Designing a minibinder against a bacterial 4VR domain

An arginine sits in a loop of our target with a glycine on either side, a long, positively charged side chain between neighbors that have none. The target is a bacterial 4-vinyl reductase (4VR) domain-containing protein, and our binder is a helical miniprotein of 88 residues. Every structure and outcome here is a computed prediction, and none comes from an assay.

The target sequence is: MKDPTVAATTDIASGKRIDISNALSIIRPKLGDQAGVALYRLLRLVALEDIIGRGAGATAYVAGKKLGQNLGITKLEQFLELCSAISLGIVEVPVLTSSRIYVDVYECVTCSGMAPVGRTLCQFEAGIVAGVVQAIVGKPTKAKEMTCIGGLGHDSCGVEVLM

The starting binder is: QKISAKELLEEVLKFFKEEFDFDEEDEEFSKDMFENDFGGLDYVEEEDIDSLVVYFVALLLDSDDYKYDIEEAKKKIYDKLKELLNEQ

The predicted pose of the binder on its target:
């Protein structure tokens, strides 16, 4: 006999996960619900790399992909609306076919304005794109960063998804 | 002890093909990401192992969330990296 209510109500093995809606419950009457780009970059590019080294990029990609899969997005327009709402960047989709999606991110939250460091830096955003596309199309995806503003000096952070 | 980063990557991806069913697309994506994330690293030494375990575990998590016992996979990856480093 199985009892699904026992498994559902006491998921101690996973711990107390913070769900997305609770994380977005924001009360900041004086400062508003935005944070400075510098705070994000110090966490994403400096603090995490100081602890886990160059594996931070791959970790960011996977984290973004898990997040993207769990955002509840079913249409690409919803993704564009979210990116605007959280100021991830100015997002365009110049290629949208059954086998290929190309996403350009301008003024990318992670890297726009940095002096080029010689590698792509927007693994988290690439992961989110891969996860959202995977959720929409229902099959595994990979996203590759093709251009990067702060990483390589390009005009956009471009991400290619092959399906 | 040290091993070339390119040789280490090739051997670990060969191991992943055997243990975790990595296909050709997984290999190419992993090589591209490794070159980006570890570019400029010609050789892997003992101090690099922890970061590489994080990297390779991330690749495994991208391929399948619950296909593997993650703690056993981490140990297999760590042991493989130590084996490759000690062979030099």
């Amino acid at each position: 006999m199985k009892d699904p209510t026992v498994a559902a109500t006491t998921d101690i093995a996973s711990g107390k996960r913070i769900d997305i809606s609770n994380a977005l419950s924001i009360i900041r009457p004086k400062l508003g619900d935005q944070a400075g780009v510098a705070l994000y970059r110090l966490l994403r590019l400096v603090a995490l790399e100081d602890i886990i080294g160059r594996g931070a990029g791959a970790t960011a990609y996977v984290a973004g992909k898990k997040l993207g899969q769990n955002l509840g997005i079913t249409k690409l327009e919803q993704f564009l609306e979210l990116c605007s709402a959280i100021s991830l960047g100015i997002v365009e989709v110049p290629v949208l076919t059954s086998s290929r999606i190309y996403v350009d991110v301008y003024e990318c939250v992670t890297c726009s304005g940095m002096a080029p460091v010689g590698r792509t830096l927007c693994q988290f955003e690439a992961g989110i794109v891969a996860g959202v596309v995977q959720a929409i199309v229902g099959k595994p995806t990979k996203a590759k960063e093709m251009t990067c503003i702060g990483g390589l000096g390009h005009d956009s952070c471009g991400v290619e998804v092959l399906m | 002890q040290k091993i070339s980063a390119k040789e280490l990557l090739e051997e670990v991806l060969k191991f992943f093909k055997e243990e975790f069913d990595f296909d050709e697309e997984d290999e190419e994506f992993s090589k591209d990401m490794f070159e980006n994330d570890f570019g400029g690293l010609d050789y892997v030494e003992e101090e690099d192992i922890d970061s590489l375990v994080v990297y390779f575990v991330a690749l495994l998590l991208d391929s399948d969330d619950y296909k593997y016992d993650i703690e056993e996979a981490k140990k297999k990856i760590y042991d493989k990296l130590k084996e490759l480093l000690n062979e030099q």

That arginine is the target's Arg54. It leads into a helix bearing Ala58, Thr59, Tyr61, Val62 and Lys65. Nearby, a strand offers Lys142 and Lys144, and another loop offers Thr120. The binder meets this surface mainly with its second and third helices. Each design modifies the running best and is compared with it.

We begin with N36S/G39D, which is predicted to be harmless but no improvement, so we keep the starting binder. In the second helix, Asn36 packs on the target's Thr120 and hydrogen-bonds to both its side chain and its backbone. The shorter serine retains only the side-chain bond. At loop position 39, aspartate makes the same backbone bond to the target's Arg54 that glycine does, as that bond needs no side chain.

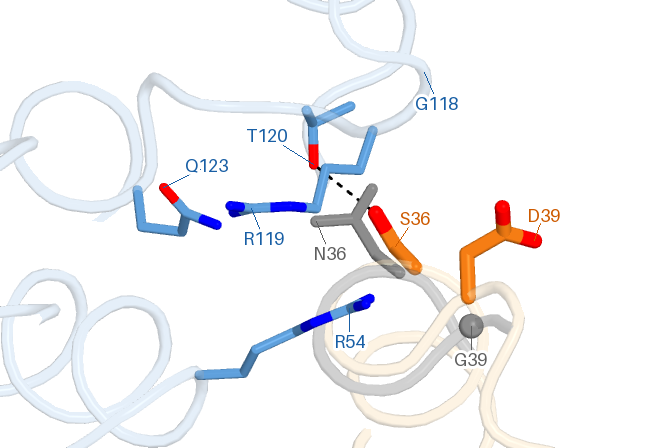
N36S/G39D near the target's Arg54 and Thr120, with old side chains gray, new ones orange and target residues blue. Only one of the repeated predictions is pictured each time, with dashes for its possible hydrogen bonds; the description keeps to bonds found in a majority of the models.

N36D/V54L is computed to be unfavorable, and we drop it. The model cannot place this binder reliably, so we can reason only from the old contacts. Aspartate has the shape of asparagine but cannot donate a hydrogen bond, which may matter beside the target's Thr120. The binder's Val54, in the third helix, lies against the target's Ile52 and Gly55, where leucine may fit poorly. Either substitution could be responsible.

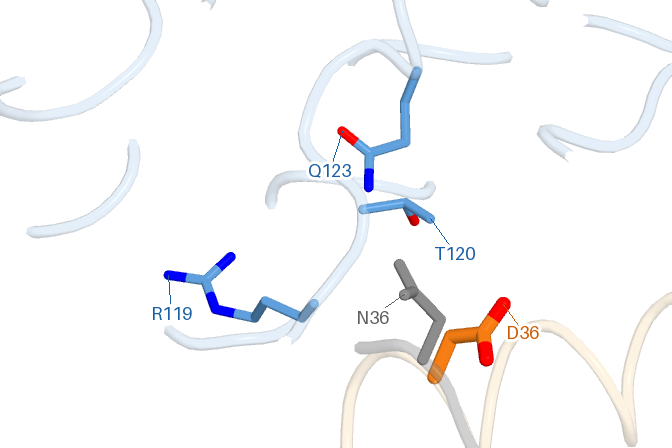
N36D with the target's Arg119, Thr120 and Gln123.

Next, M33R/N36Q is predicted to be harmful and is set aside. Met33, in the second helix, covers the target's Ala58 and Tyr61, while arginine keeps only the tyrosine. Glutamine at 36, one carbon longer than asparagine, leaves Thr120 and bonds to the backbone of the target's Glu145. The binder's Asp37 and Gly39 also lose hydrogen bonds, suggesting that the longer side chains disturb this stretch.

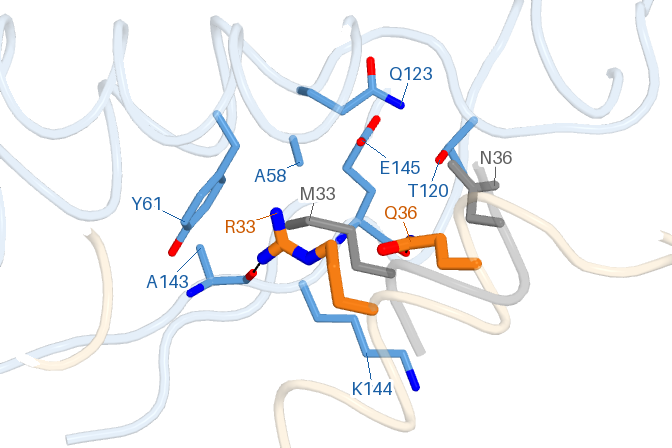
M33R/N36Q with the target's Ala58, Tyr61, Thr120 and Glu145.

With D32Q/F38Y, the prediction is essentially unchanged, and the starting binder remains the running best. Both positions lie in the second helix. Glutamine still rests against the target's Lys144 but gives up the salt bridge that Asp32 makes. Tyrosine lies against the target's Arg54 just as Phe38 does. That salt bridge appears dispensable here, and either ring seems acceptable.

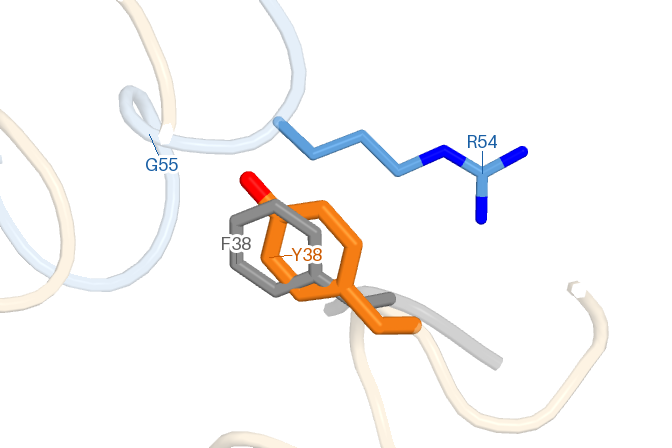
F38Y beside the target's Arg54 and Gly55.

D37F/A58Y comes out as unfavorable in the computation and is discarded. No dependable model of the complex emerges. In the running best, the binder's Asp37 hydrogen-bonds to the target's Gln123 and to the backbone of its Ala58, bonds a phenylalanine side chain cannot make. The binder's own Ala58, in the third helix, touches that same target alanine. Two large rings in this space may simply crowd it.

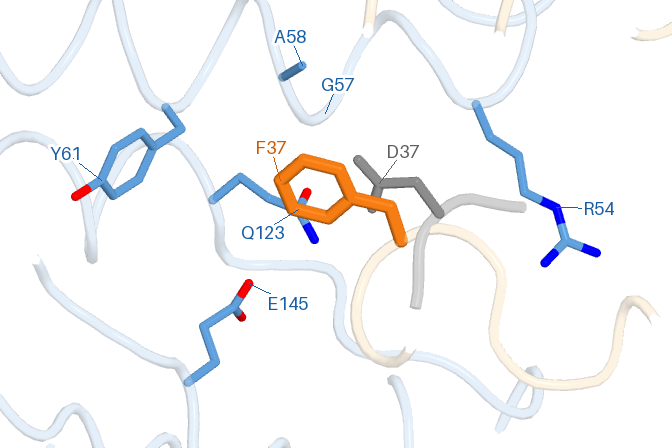
D37F among the target's Arg54, Ala58, Tyr61 and Gln123.

Then comes A58M/I70P, which is predicted to be helpful and becomes the running best. Where the binder's alanine reaches only the target's Ala58, methionine spreads across Ala58, Thr59 and Val62. A flexible, nonpolar chain suits that largely nonpolar helix face, and the binder's Ser51 loses its bonds to the target backbone without cancelling the gain. Position 70, in the fourth helix, has no lasting target contact before or after. Methionine is the likelier cause, though the proline could act through the fold.

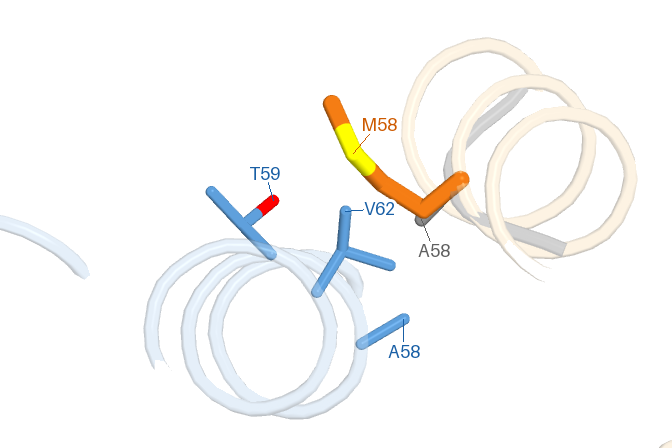
A58M against the target's Ala58, Thr59 and Val62.

Y55K/L61M is computed to be strongly unfavorable, so it goes no further. Its placement on the target is uncertain. Tyr55, in the third helix, normally packs against the target's Ala58, while Leu61 only grazes the target's Val62. Lysine exchanges a broad ring for a positive charge not far from the target's Arg54, a plausible reason for the loss.

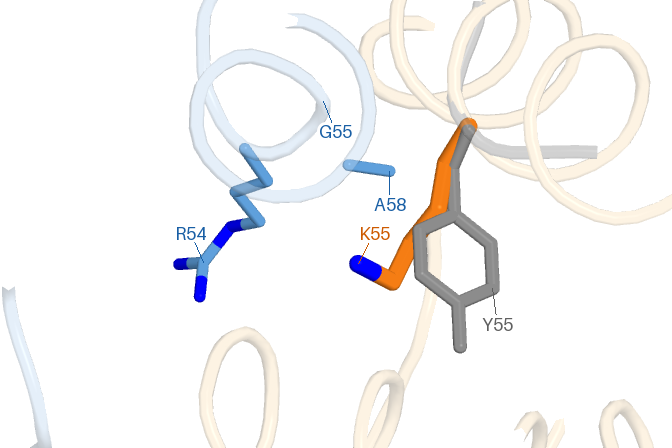
Y55K near the target's Arg54, Gly55 and Ala58.

For D26S/Y55K, the predicted effect is very harmful, and we reject it. Again the model finds no convincing arrangement. Serine removes the charge with which Asp26, in the second helix, pairs with the target's Lys142, and lysine again replaces the ring over the target's Ala58. Sharing two large losses makes Y55K the main suspect, although it never appears alone.

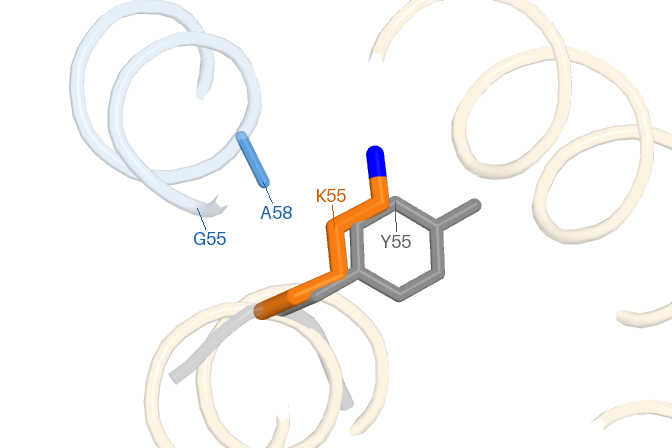
Y55K with the target's Gly55 and Ala58.

Now E25S/G40D, which is computed to be favorable and is carried forward. Serine gives up the contact that Glu25, in the second helix, makes with the target's Lys142. In the following loop, Gly40 has no persistent contact, but aspartate there forms a salt bridge with the target's Arg54. The binder's Leu41 and Ser51 also settle against that arginine, while Asp37 loses its bond to the target's Gln123. The new charge pair probably explains the gain, though we cannot separate the two substitutions.

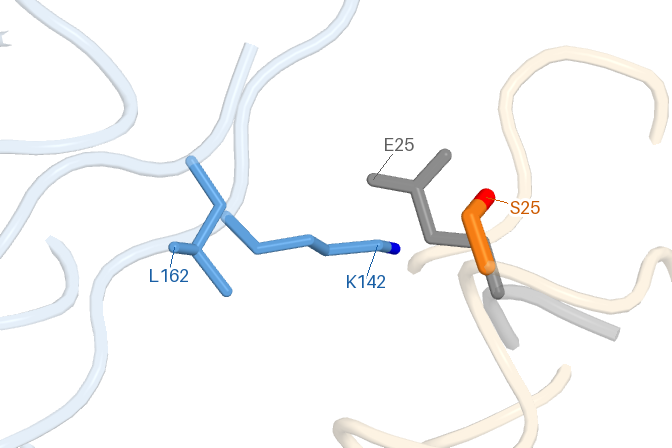
E25S near the target's Lys142 and Leu162.

N36Q/D40Q is predicted to be very harmful and is not kept. Asn36 in the running best packs on the target's Arg119 and Thr120 and hydrogen-bonds to the latter, whereas glutamine merely brushes them. Neutral glutamine at 40 loses the salt bridge to the target's Arg54, and the binder's Asp37, Leu41 and Ser51 let go of that arginine too. The binder seems to lose its hold on both target loops at once.

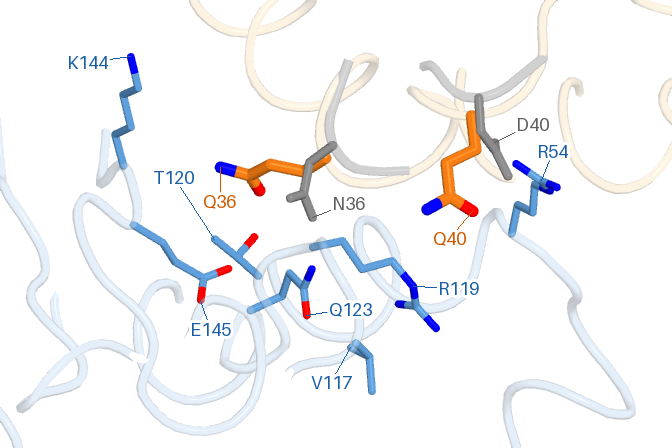
N36Q/D40Q with the target's Arg54, Arg119 and Thr120.

We turn to D26G/N36E, computed to be markedly unfavorable, which leaves the running best in place. Glycine cannot make Asp26's salt bridge to the target's Lys142, and it tends to destabilize helices. Glutamate at 36 hardly reaches the target's Arg119 and Thr120. It is longer than asparagine and lacks a side-chain donor, and the nearby arginine apparently does not compensate.

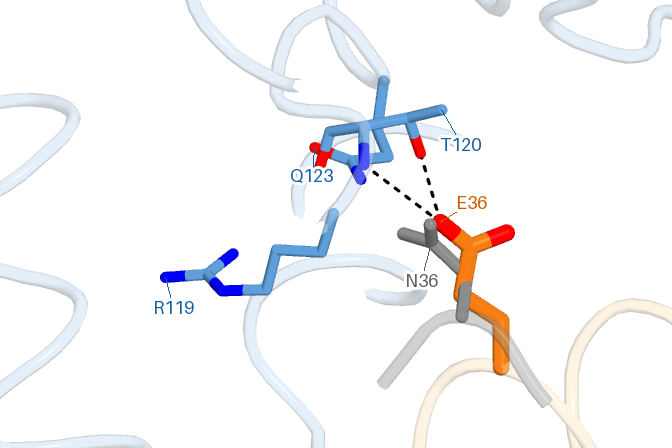
N36E beside the target's Arg119, Thr120 and Gln123.

F38W/L41V makes no appreciable predicted difference, so we do not adopt it. Tryptophan in the helix and valine in the loop both pack on the target's Arg54, as phenylalanine and leucine do. The binder's Ser51 leaves that arginine and bonds to the backbone of the target's Ile52, and Asp37 regains the target's Gln123. The arginine seems to accept nonpolar neighbors of varied size.

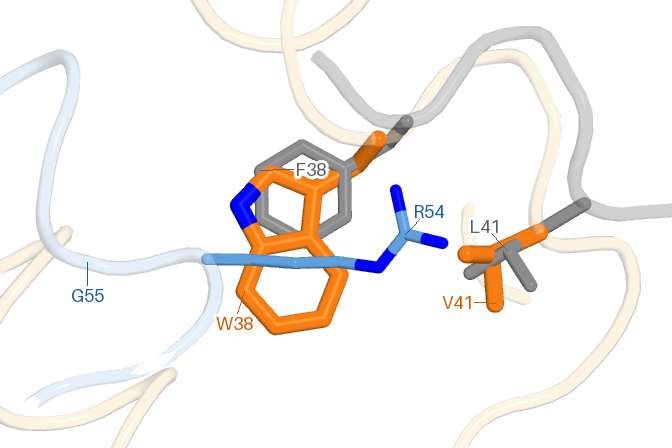
F38W/L41V around the target's Arg54 and Gly55.

For N36D/D62M, the computed outcome is strongly unfavorable, and the design is dropped. Aspartate at 36 loses the hydrogen bonds to the target's Thr120. In the third helix, Asp62 forms salt bridges with the target's Lys65 and Lys142. Methionine instead packs on the target's Tyr61 and makes a backbone bond to Lys65, probably a poor exchange between two positive charges. Both substitutions may contribute.

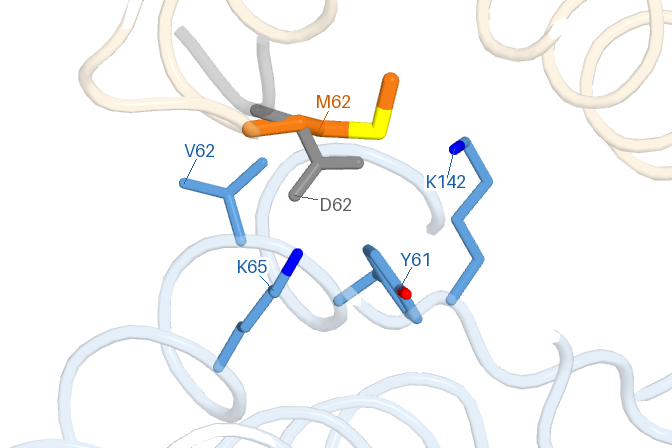
D62M among the target's Tyr61, Val62, Lys65 and Lys142.

F38W/Y55F is predicted to be helpful, and it takes over as the running best. Tryptophan keeps the packing on the target's Arg54, and phenylalanine keeps that on the target's Ala58. The binder's Ser51 again trades the arginine for the backbone of Ile52. These contacts do not explain the gain. Since F38W brings no advantage alongside L41V, removing the tyrosine hydroxyl near a nonpolar patch may be what helps, but that remains an inference.

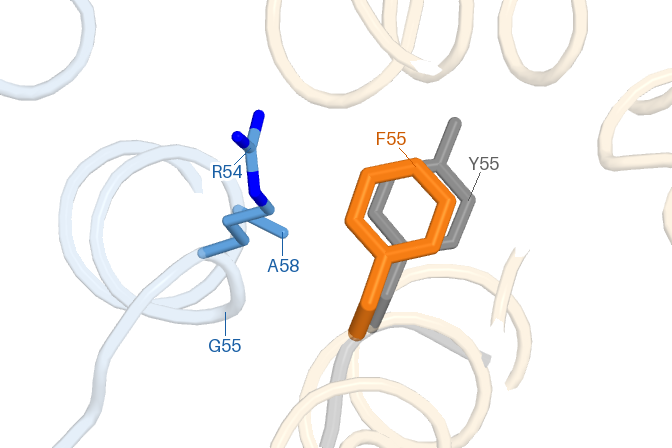
Y55F near the target's Arg54, Gly55 and Ala58.

L41V/E83K is computed to be neutral, and the running best stands. Valine preserves the contact that Leu41 makes with the target's Arg54. Position 83, in the fourth helix, has no sustained contact with the target as either glutamate or lysine, which fits the indifference to reversing its charge.

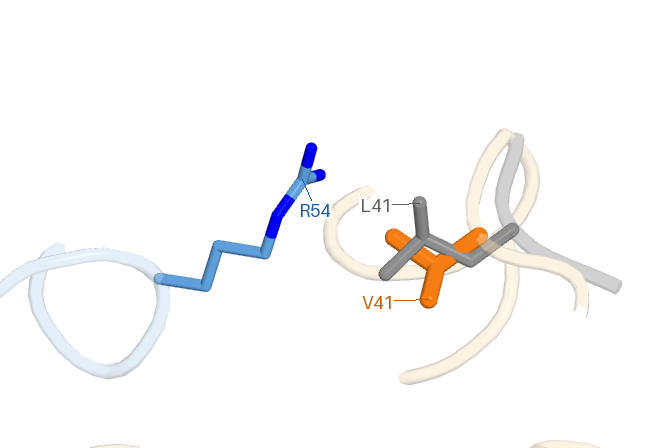
L41V beside the target's Arg54.

The best design overall therefore carries E25S/F38W/G40D/Y55F/A58M/I70P. It is predicted to be far better than the starting binder, and its interface is modelled with confidence.

Its sequence is: QKISAKELLEEVLKFFKEEFDFDESDEEFSKDMFENDWGDLDYVEEEDIDSLVVFFVMLLLDSDDYKYDPEEAKKKIYDKLKELLNEQ

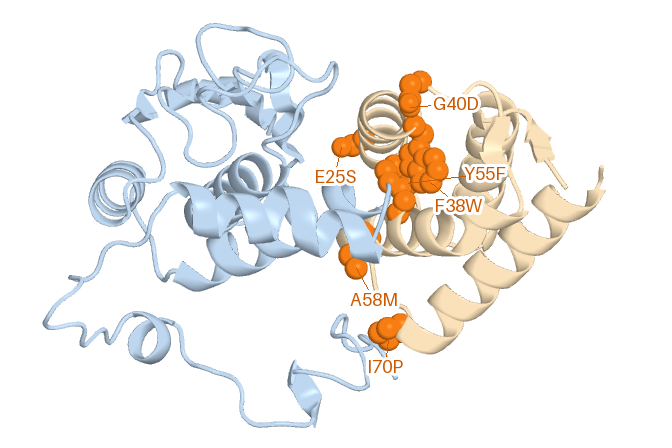
The final complex, with the target pale blue, the binder pale orange and side chains that differ from the start as orange spheres.

So what does this target want? Bearing in mind that the substitutions come in pairs, the predictions favor surrounding its Arg54 with an aspartate at binder position 40, an aromatic ring at 38, and leucine or valine at 41. Over the target's helix they favor nonpolar side chains: phenylalanine at 55 on Ala58, methionine at 58 reaching Thr59 and Val62, and the original Phe29 and Met33 on Tyr61.

They also favor keeping the binder's Asp26 and Asp62 opposite the target's Lys142 and Lys65, while Asp32's salt bridge to Lys144 looks optional. At binder position 36, the target's Thr120 seems to need a short, neutral hydrogen-bonding side chain, asparagine or perhaps serine. The predictions argue against aspartate, glutamate or glutamine there, against lysine at 55, against bulky rings at 37 and 58 together, and against removing the acids at 26, 40 and 62.